# Mutating a minibinder against a thioredoxin family protein

The target is a thioredoxin family protein from an unclassified Limnobacter.

Target sequence: MHYELPDWFKQTFLEIPADIQDAQTRGKKLLIFFHLDDCPYCAYLLQENFAQGANREKIESKFDVIAINVRGDLPVNWIDGTVYSEKQLARKLGVFATPAVLVMGPKPEVSKKIMGYKKPAVFMELLGF

Starting binder sequence: MKYSKKEVKKRAKKFGKKLKKKFKNKSKKDQKQLKKFLKIQEYYAKNDPEMLEPMLDFFEEADKKGEDVPQYMNYGVDGSHEALPLKL

Modelled complex:
Amino acid sequence: MHYELPDWFKQTFLEIPADIQDAQTRGKKLLIFFHLDDCPYCAYLLQENFAQGANREKIESKFDVIAINVRGDLPVNWIDGTVYSEKQLARKLGVFATPAVLVMGPKPEVSKKIMGYKKPAVFMELLGF
Amino acid sequence: MKYSKKEVKKRAKKFGKKLKKKFKNKSKKDQKQLKKFLKIQEYYAKNDPEMLEPMLDFFEEADKKGEDVPQYMNYGVDGSHEALPLKL
């Protein structure tokens, strides 16, 4: 199943410490969406929670969202000062499947890790809504 | 990795035995879903034991909390991109 990432997702050079700090200047946290091309459950999660509607409005009010393709080759400056490719970062973080969502904390740190598809009510509750 | 590849494989086998025992009296549908789940773990044990460890951490925590295993798409598995929900 082919899908497109929502246009409102933050365009970024994947400098994660800077992305976390930028979100903080607007009272938001950074959310990292891990995905794979042609992933049906990635498409379901995106459409149900991120693309439109009340769930999108709630998420957008509290989070900047960026995407990492778990097989991607783009360089990512991670919070440990190391540059990883997208796929190397996914492996380092133990992201064995998609979809996956990480919420970043201000230290910086990974404050929450959601693995796999969740129905909308459960997903929003895990994000703190 | 926190553990060696051999230790992670042994841990996966032990967890699999625990789940088989836990599922003994569950429906045929649930037992079929467990069989598919264990096949995926066996594939990781053989082909990517470094990724097996965080997979086990996640599933063992879900088992401890009494939570279901959600649907997900595996990448790096034999082309099976979907796991059915598993009630632990």
């Amino acid at each position: 199943m082919h899908y497109e990432l929502p246009d409102w997702f933050k365009q970024t050079f994947l400098e994660i410490p800077a992305d976390i700090q930028d979100a903080q200047t607007r009272g938001k946290k950074l959310l990292i969406f891990f995905h794979l091309d042609d992933c049906p459950y990635c498409a379901y999660l995106l459409q149900e929670n991120f693309a439109q509607g009340a769930n999108r409005e709630k998420i957008e009010s509290k989070f900047d969202v960026i995407a990492i393709n778990v097989r991607g080759d783009l360089p990512v400056n991670w919070i440990d000062g190391t540059v990883y490719s997208e796929k190397q970062l996914a492996r380092k973080l133990g992201v064995f499947a998609t979809p996956a969502v990480l919420v970043m904390g201000p230290k910086p740190e990974v404050s929450k890790k959601i693995m796999g598809y969740k129905k909308p009510a459960v997903f929003m509750e895990l994000l703190g809504f | 990795m926190k553990y060696s590849k051999k230790e992670v494989k042994k841990r996966a086998k032990k967890f699999g035995k625990k789940l088989k025992k836990k599922f003994k009296n569950k429906s045929k549908k649930d037992q079929k879903q467990l069989k598919k789940f264990l096949k995926i773990q066996e594939y990781y044990a053989k082909n990517d034991p470094e990724m097996l460890e965080p997979m086990l951490d996640f599933f063992e925590e879900a088992d401890k909390k009494g939570e279901d295993v959600p649907q997900y798409m595996n990448y790096g598995v034999d082309g099976s991109h979907e796991a059915l929900p598993l009630k632990l």

Every structure and outcome below is computed, not measured: the effects are what a structure prediction model expects, and real binding may differ.

## 1. M73F

The first candidate carries one mutation in the binder's first strand. Met73 packs on the target's Cys39, while its backbone pairs with the backbone of Thr98. The swap leaves predicted affinity about unchanged, so the parent sequence stays as it was. Phe73 keeps the backbone pairing and touches Leu36, Cys39 and Pro40 of the target. The broader ring probably finds more surface without improving the fit overall.

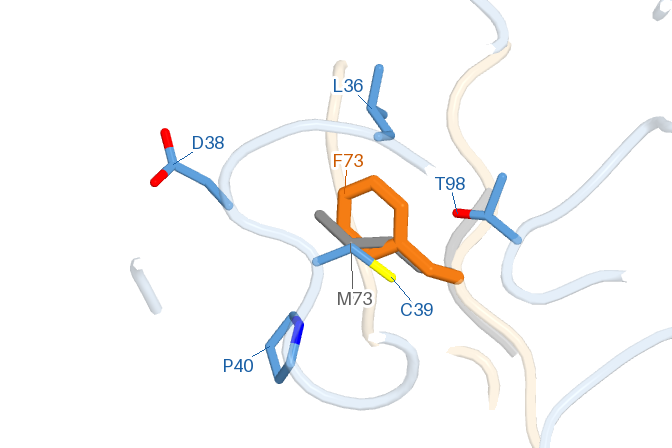
M73F with the old side chain in gray, the new one in orange and the target's Leu36, Asp38, Cys39, Pro40 and Thr98 in blue. In every panel, a dashed line is a polar contact in that particular model; only those that persist from model to model count as bonds in the text.

## 2. E50N, F59L and Y75F

Two mutations are in helix 3: Glu50 forms a salt bridge with the target's Arg91, and Phe59 packs on Phe96. The third is in strand 1, where Tyr75 packs on Val70, Val95, Phe96 and Ala97 and its side chain hydrogen-bonds to the backbone of Val95. The calculation strongly disfavors the trio, and the parent sequence is kept. The model gives no reliable bound arrangement, so new contacts can't be read. Neutral Asn50 can't replace the salt bridge, which may be part of the problem.

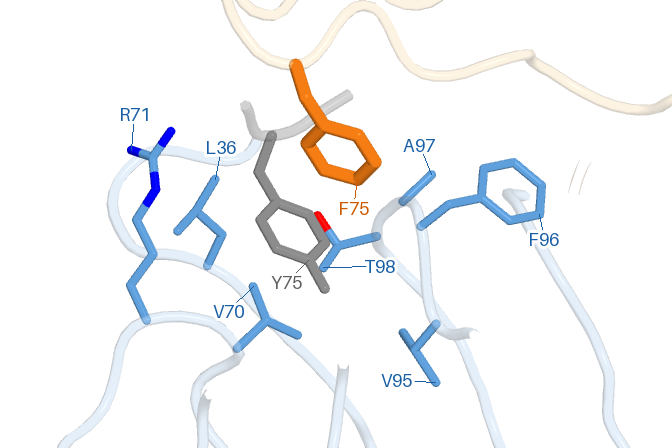
Y75F laid onto the earlier design's pose, near the target's Val70, Val95, Phe96 and Ala97.

## 3. F59M

This candidate tests position 59 in helix 3 alone. Phe59 packs on the target's Phe96, and methionine is also greasy but has no ring. The mutation underperforms the parent sequence in silico, which therefore remains the reference. The binding pose is no longer predicted with confidence. Losing an aromatic partner for Phe96 is a plausible reason.

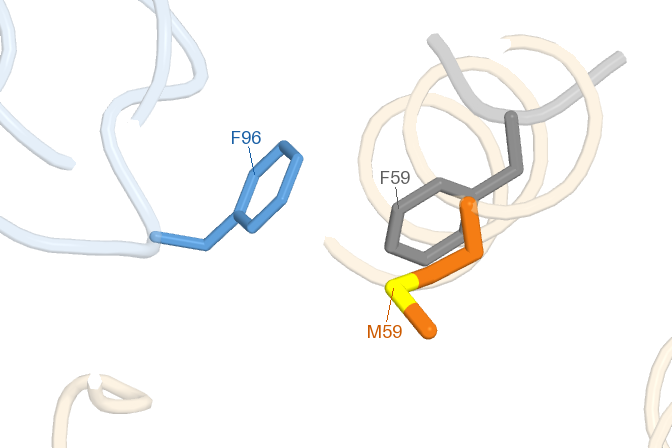
F59M beside the target's Phe96.

## 4. E50R, F58M and M73Y

In helix 3, Glu50 bridges to the target's Arg91, and Phe58 packs on Phe96 and Met115. In strand 1, Met73 packs on Cys39 and pairs through its backbone with Thr98. Together these mutations make the modelled interaction much weaker, and the parent sequence carries on. No trustworthy pose comes out. E50R probably hurts, since it sets a positive charge where the target already has one, but the three effects can't be separated.

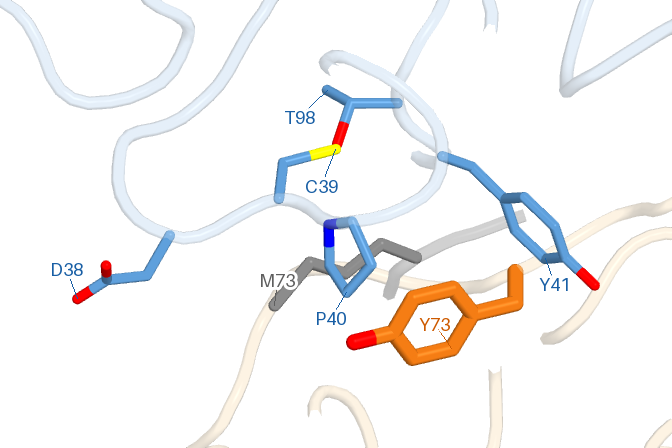
M73Y near the target's Asp38, Cys39, Pro40, Tyr41 and Thr98.

## 5. D48N, M55A and E82M

Asp48, in a loop, forms a salt bridge with the target's Arg91. Met55, in helix 3, packs on Phe96. Glu82, in strand 2, packs on Tyr41 and hydrogen-bonds to it. Predicted affinity decreases sharply with all three replaced, so the parent sequence is unchanged. The model can't place this binder dependably. Each new side chain gives up something the old one offered: charge at 48, bulk at 55, polarity at 82. Which loss matters most is unknown.

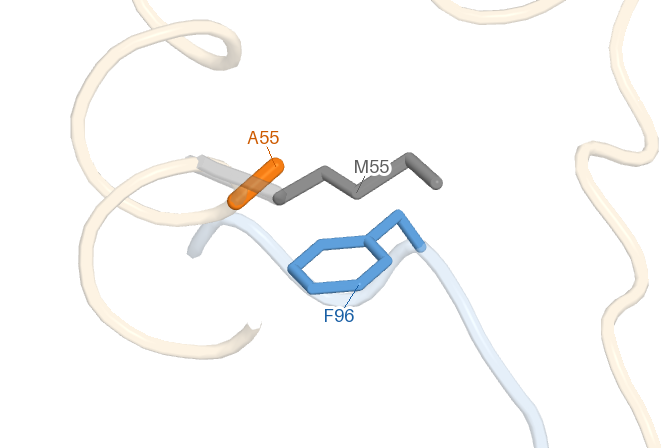
M55A beside the target's Phe96.

## 6. D48I, E50N and Q71M

Asp48 and Glu50 both form salt bridges with the target's Arg91. Gln71, in strand 1, packs on Tyr41, hydrogen-bonds to it, and pairs backbone to backbone with Tyr117. The combination is disfavored by the calculation, and the parent sequence holds. Again there is no dependable pose to inspect. The likeliest cost is that Arg91 loses both of its acidic partners at once, though Q71M may contribute.

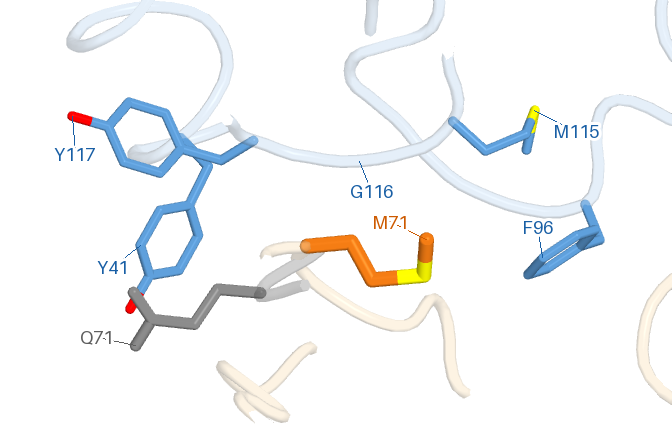
Q71M laid onto the earlier design's pose, near the target's Tyr41, Phe96, Met115, Gly116 and Tyr117.

## 7. Y44F

Tyr44, in helix 2, only grazes the target's Phe96, and this mutation removes just its hydroxyl. The candidate outperforms the parent sequence in silico and replaces it. Phe44 still only grazes Phe96, but contacts shift elsewhere: Met51 reaches Val95, His81 packs on Asp38, and the backbone of Gly76 hydrogen-bonds to Arg71. Gln71 loses its backbone pairing with Tyr117, and Tyr75 its bond to Val95. A less polar ring may suit the neighborhood of Phe96, but the contacts don't settle why this helps.

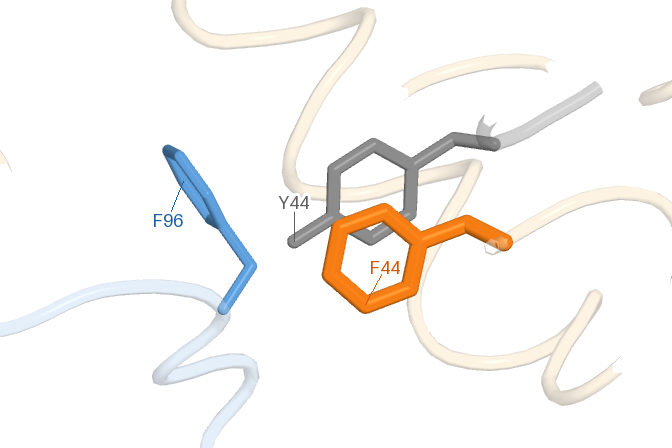
Y44F beside the target's Phe96.

## 8. F58Y

Phe58, in helix 3, packs on the target's Phe96 and Met115. This single mutation keeps the ring and adds a hydroxyl. The modelled interaction gets far weaker, so the parent sequence, now with Phe44, stays in place. The confident pose disappears too. A polar group pressed among greasy side chains is the probable cause.

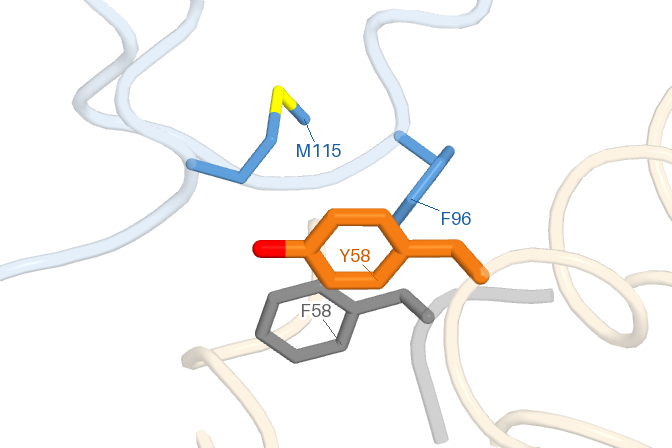
F58Y near the target's Phe96 and Met115.

## 9. E60M, Y72R and H81T

Glu60, in helix 3, has no steady contact with the target. Tyr72, in strand 1, packs on Tyr41 and Tyr117 and pairs with the backbone of Tyr117. His81, in strand 2, packs on Leu36 and Asp38, and its side chain hydrogen-bonds to the backbone of Asp38. Predicted affinity increases by a large margin, and all three mutations are carried forward. Arg72 keeps its predecessor's contacts, although it sits close to the like-charged Lys119. Thr81 hydrogen-bonds to the backbone of Asp37 instead. Met60 still touches nothing steadily, and the contacts of Gly76 with Arg71 and of Ala83 with Tyr41 are lost. This tally doesn't explain so large a gain.

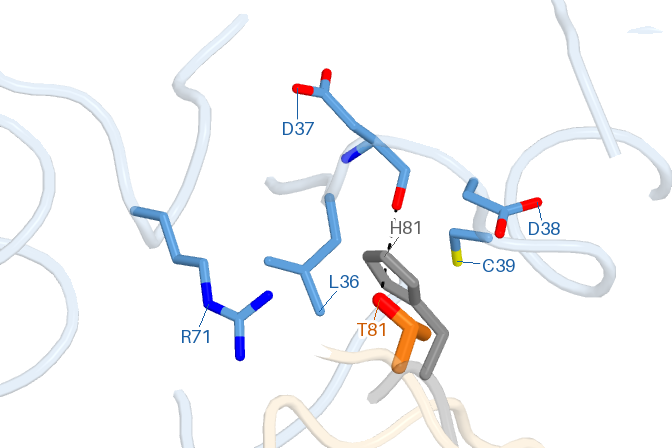
H81T near the target's Leu36, Asp37, Asp38, Cys39 and Arg71.

## 10. V69E, Y75F and V77I

Val69, in a loop, makes no steady contact with the target. Tyr75 packs on Phe96 and Ala97, and Val77 grazes Arg71; both are in strand 1. The set is favored by the calculation and becomes the new parent sequence. Glu69 forms a salt bridge with Lys119, while Phe75 and Ile77 keep the contacts of the residues they replace. Glu50 also regains its salt bridge with Arg91. The added pairing of opposite charges is a reasonable explanation, though the mutations weren't tested separately.

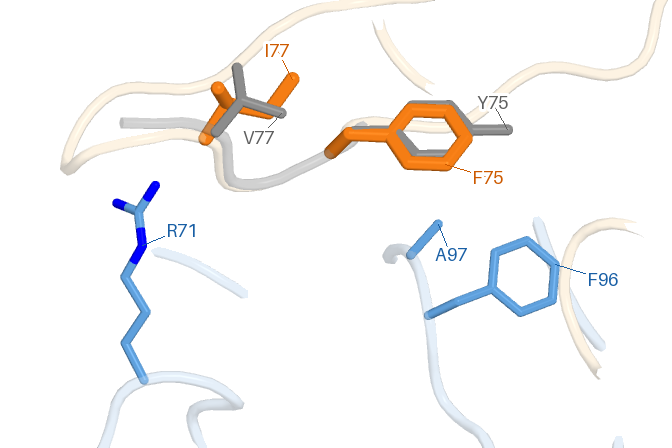
Y75F and V77I near the target's Arg71, Phe96 and Ala97.

## 11. M55F, R72E and I77F

Met55 packs on the target's Phe96. Arg72 packs on Tyr41 and Tyr117, pairs with the backbone of Tyr117, and lies near Lys119. Ile77 grazes Arg71. This candidate falls far below the parent sequence in silico, and nothing is carried over. No reliable pose remains. R72E should, on paper, ease the charge clash with Lys119, so simple charge matching doesn't account for the result.

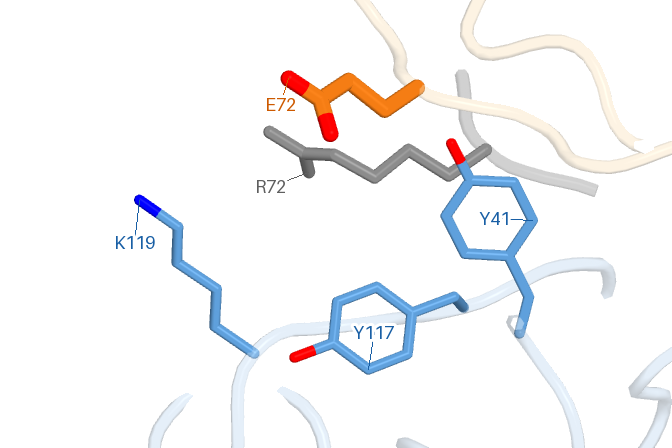
R72E laid onto the earlier design's pose, near the target's Tyr41, Tyr117 and Lys119.

## 12. Q41M, P54E and R72Y

Gln41, in helix 2, has no steady target contact. Pro54, in helix 3, packs on Gly94, and Arg72 makes the contacts just described. The predicted interaction weakens greatly, and the parent sequence survives. Yet Glu54 still packs on Gly94, Tyr72 still packs on Tyr41 and Tyr117 with its backbone pairing intact, and the backbone of Gly79 gains a hydrogen bond to Arg71. The contacts therefore don't explain the drop.

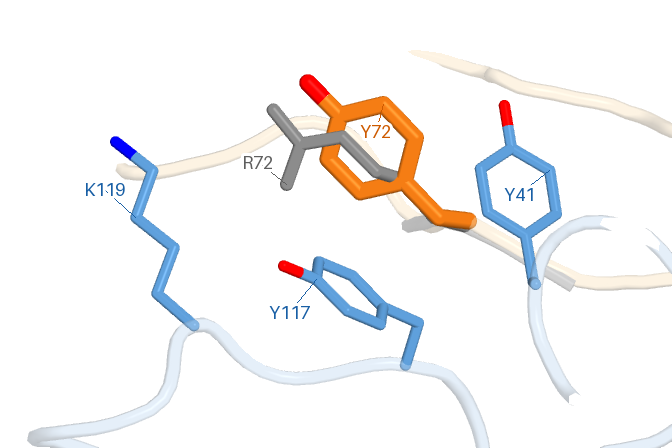
R72Y near the target's Tyr41, Tyr117 and Lys119.

## 13. D48Q, M51F and E69L

Asp48 bridges to the target's Arg91, and Glu69 to Lys119. Met51, in helix 3, packs on Arg91, Gly94, Val95 and Phe96. The calculation comes down heavily against this candidate, leaving the parent sequence as it was. Phe51 keeps every contact and adds Ala90, but Gln48 only grazes Arg91 and Leu69 touches nothing steadily. Losing two salt bridges probably outweighs the extra packing.

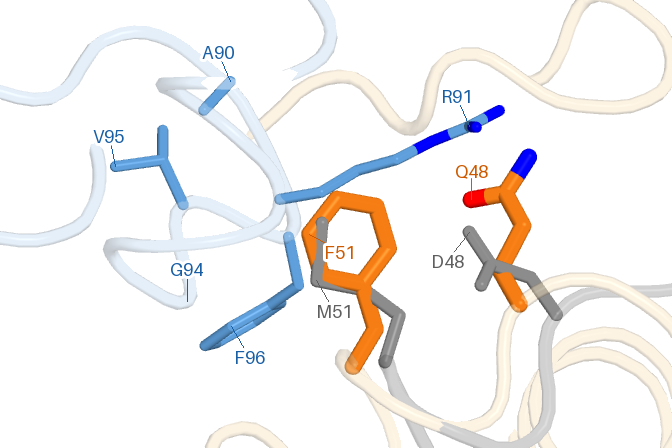
M51F and D48Q near the target's Ala90, Arg91, Gly94, Val95 and Phe96.

## 14. F44R, M55Y and G79L

Phe44 grazes the target's Phe96, Met55 packs on it, and Gly79, in a loop, grazes Arg71. With all three changed, predicted affinity drops steeply, and the parent sequence is retained. The model no longer commits to a pose. F44R brings a charge close to greasy Phe96, a likely but unisolated source of trouble.

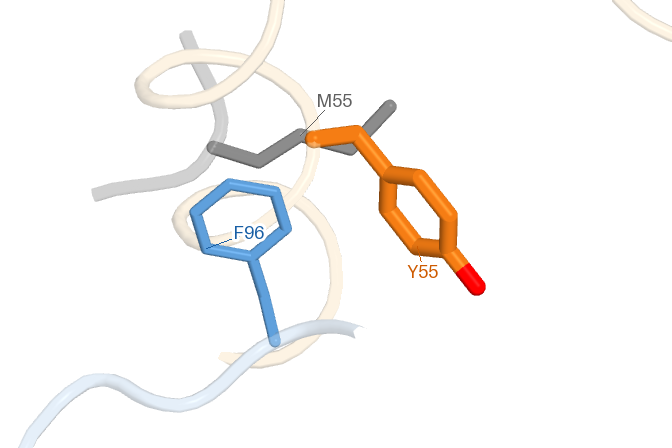
M55Y laid onto the earlier design's pose, beside the target's Phe96.

## 15. F58L, F59Y and E69D

Phe58 packs on the target's Phe96 and Met115, Phe59 on Phe96, and Glu69 bridges to Lys119. This candidate does far worse in the calculation than the parent sequence, which stays. The binder also takes up a different pose. There, Leu58 touches Phe96, Lys113 and Met115, and Tyr59 still packs on Phe96, but Asp69 has no steady contact. Aspartate is shorter than glutamate and may not reach Lys119, though the shifted pose clouds any comparison.

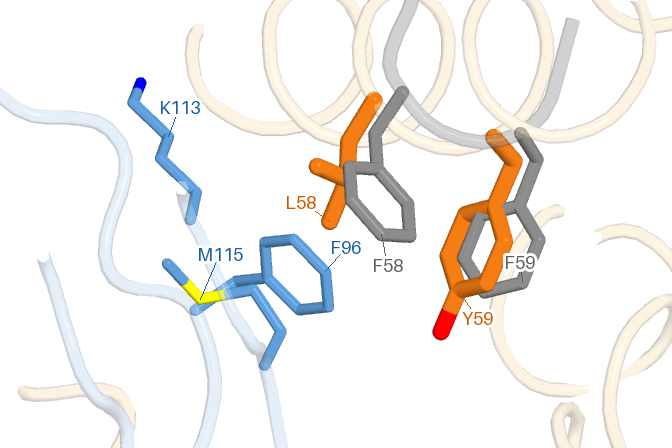
F58L and F59Y, with the old binder laid onto the new pose, near the target's Phe96, Lys113 and Met115.

## 16. F59V, M73F and S80T

Phe59 packs on the target's Phe96. Met73 now packs on Phe96, Ala97 and Gly116. Ser80, in strand 2, hydrogen-bonds to Arg71 through its backbone. The trio is strongly disfavored, and the parent sequence remains. Phe73 adds Met115 to its contacts, and the backbone of Asn74 gains a hydrogen bond to Thr98. Val59 and Thr80, however, lose their steady contacts. Valine is probably too small to replace the ring at 59.

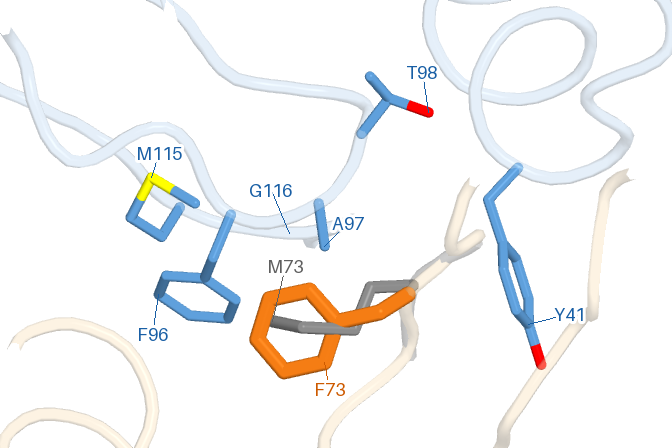
M73F near the target's Tyr41, Phe96, Ala97, Thr98, Met115 and Gly116.

## 17. M51A, F58Q and N74R

Met51 packs on the target's Arg91, Gly94, Val95 and Phe96, and Phe58 on Phe96 and Met115. Asn74, in strand 1, packs on Cys39, its side chain hydrogen-bonds to the backbone of Tyr41, and its backbone pairs with Thr98. The modelled interaction becomes much weaker, so the parent sequence stands. No dependable pose is left. M51A and F58Q both remove greasy surface facing Phe96, which likely contributes.

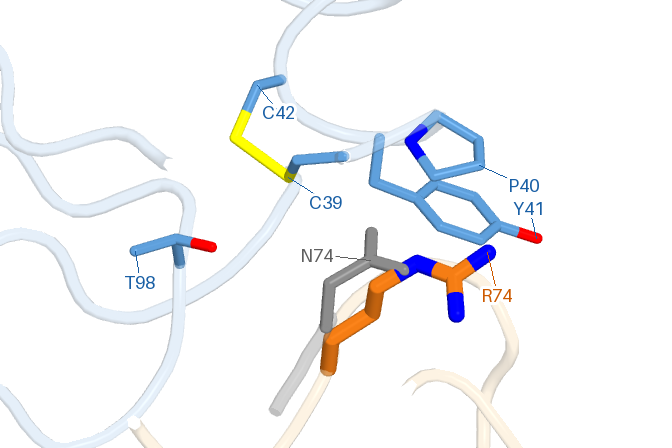
N74R near the target's Cys39, Pro40, Tyr41, Cys42 and Thr98.

## The best design

The best-ranked sequence is candidate 10, predicted to be far better than the start. It carries Y44F, E60M, V69E, Y72R, Y75F, V77I and H81T.

Final binder sequence: MKYSKKEVKKRAKKFGKKLKKKFKNKSKKDQKQLKKFLKIQEYFAKNDPEMLEPMLDFFMEADKKGEDEPQRMNFGIDGSTEALPLKL

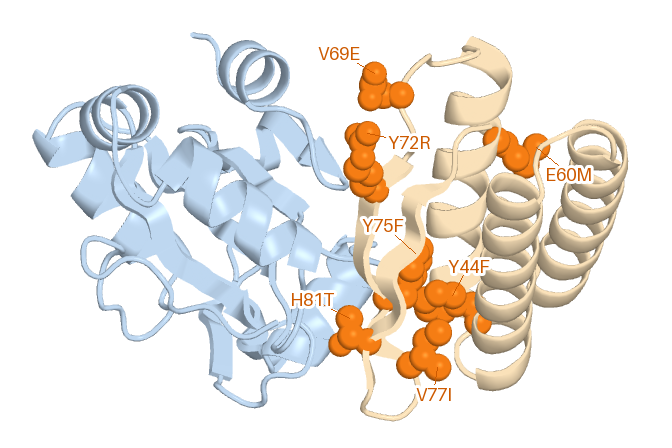
The whole final complex, with the target in pale blue, the binder in pale orange and the side chains that differ from the start as orange spheres.

## What this target wants from a binder

The predictions favor a greasy helix face against the target's Phe96. Phenylalanine is best supported at 58 and 59, where F58Y and F59M each fail alone; the other replacements there also fail, but in groups. Methionine at 51 and 55 looks worth keeping, though its replacements were never tested alone. Phenylalanine at 44 is a clear single gain.

Around this patch, the predictions favor acids: Asp48 and Glu50 facing Arg91, and Glu69 facing Lys119. Candidates that lose them do badly, always alongside other mutations. Avoid neutral or positive side chains there, and be wary of shortening Glu69.

In strand 1, backbone pairing with Tyr117 and Thr98 recurs, so keep the strand in place. An aromatic residue suits 75, with or without the hydroxyl. Position 73 tolerates methionine or phenylalanine in the starting design. Arg72 belongs to the best design despite nearby Lys119, but its own contribution is unresolved, as are those of Met60 and Thr81.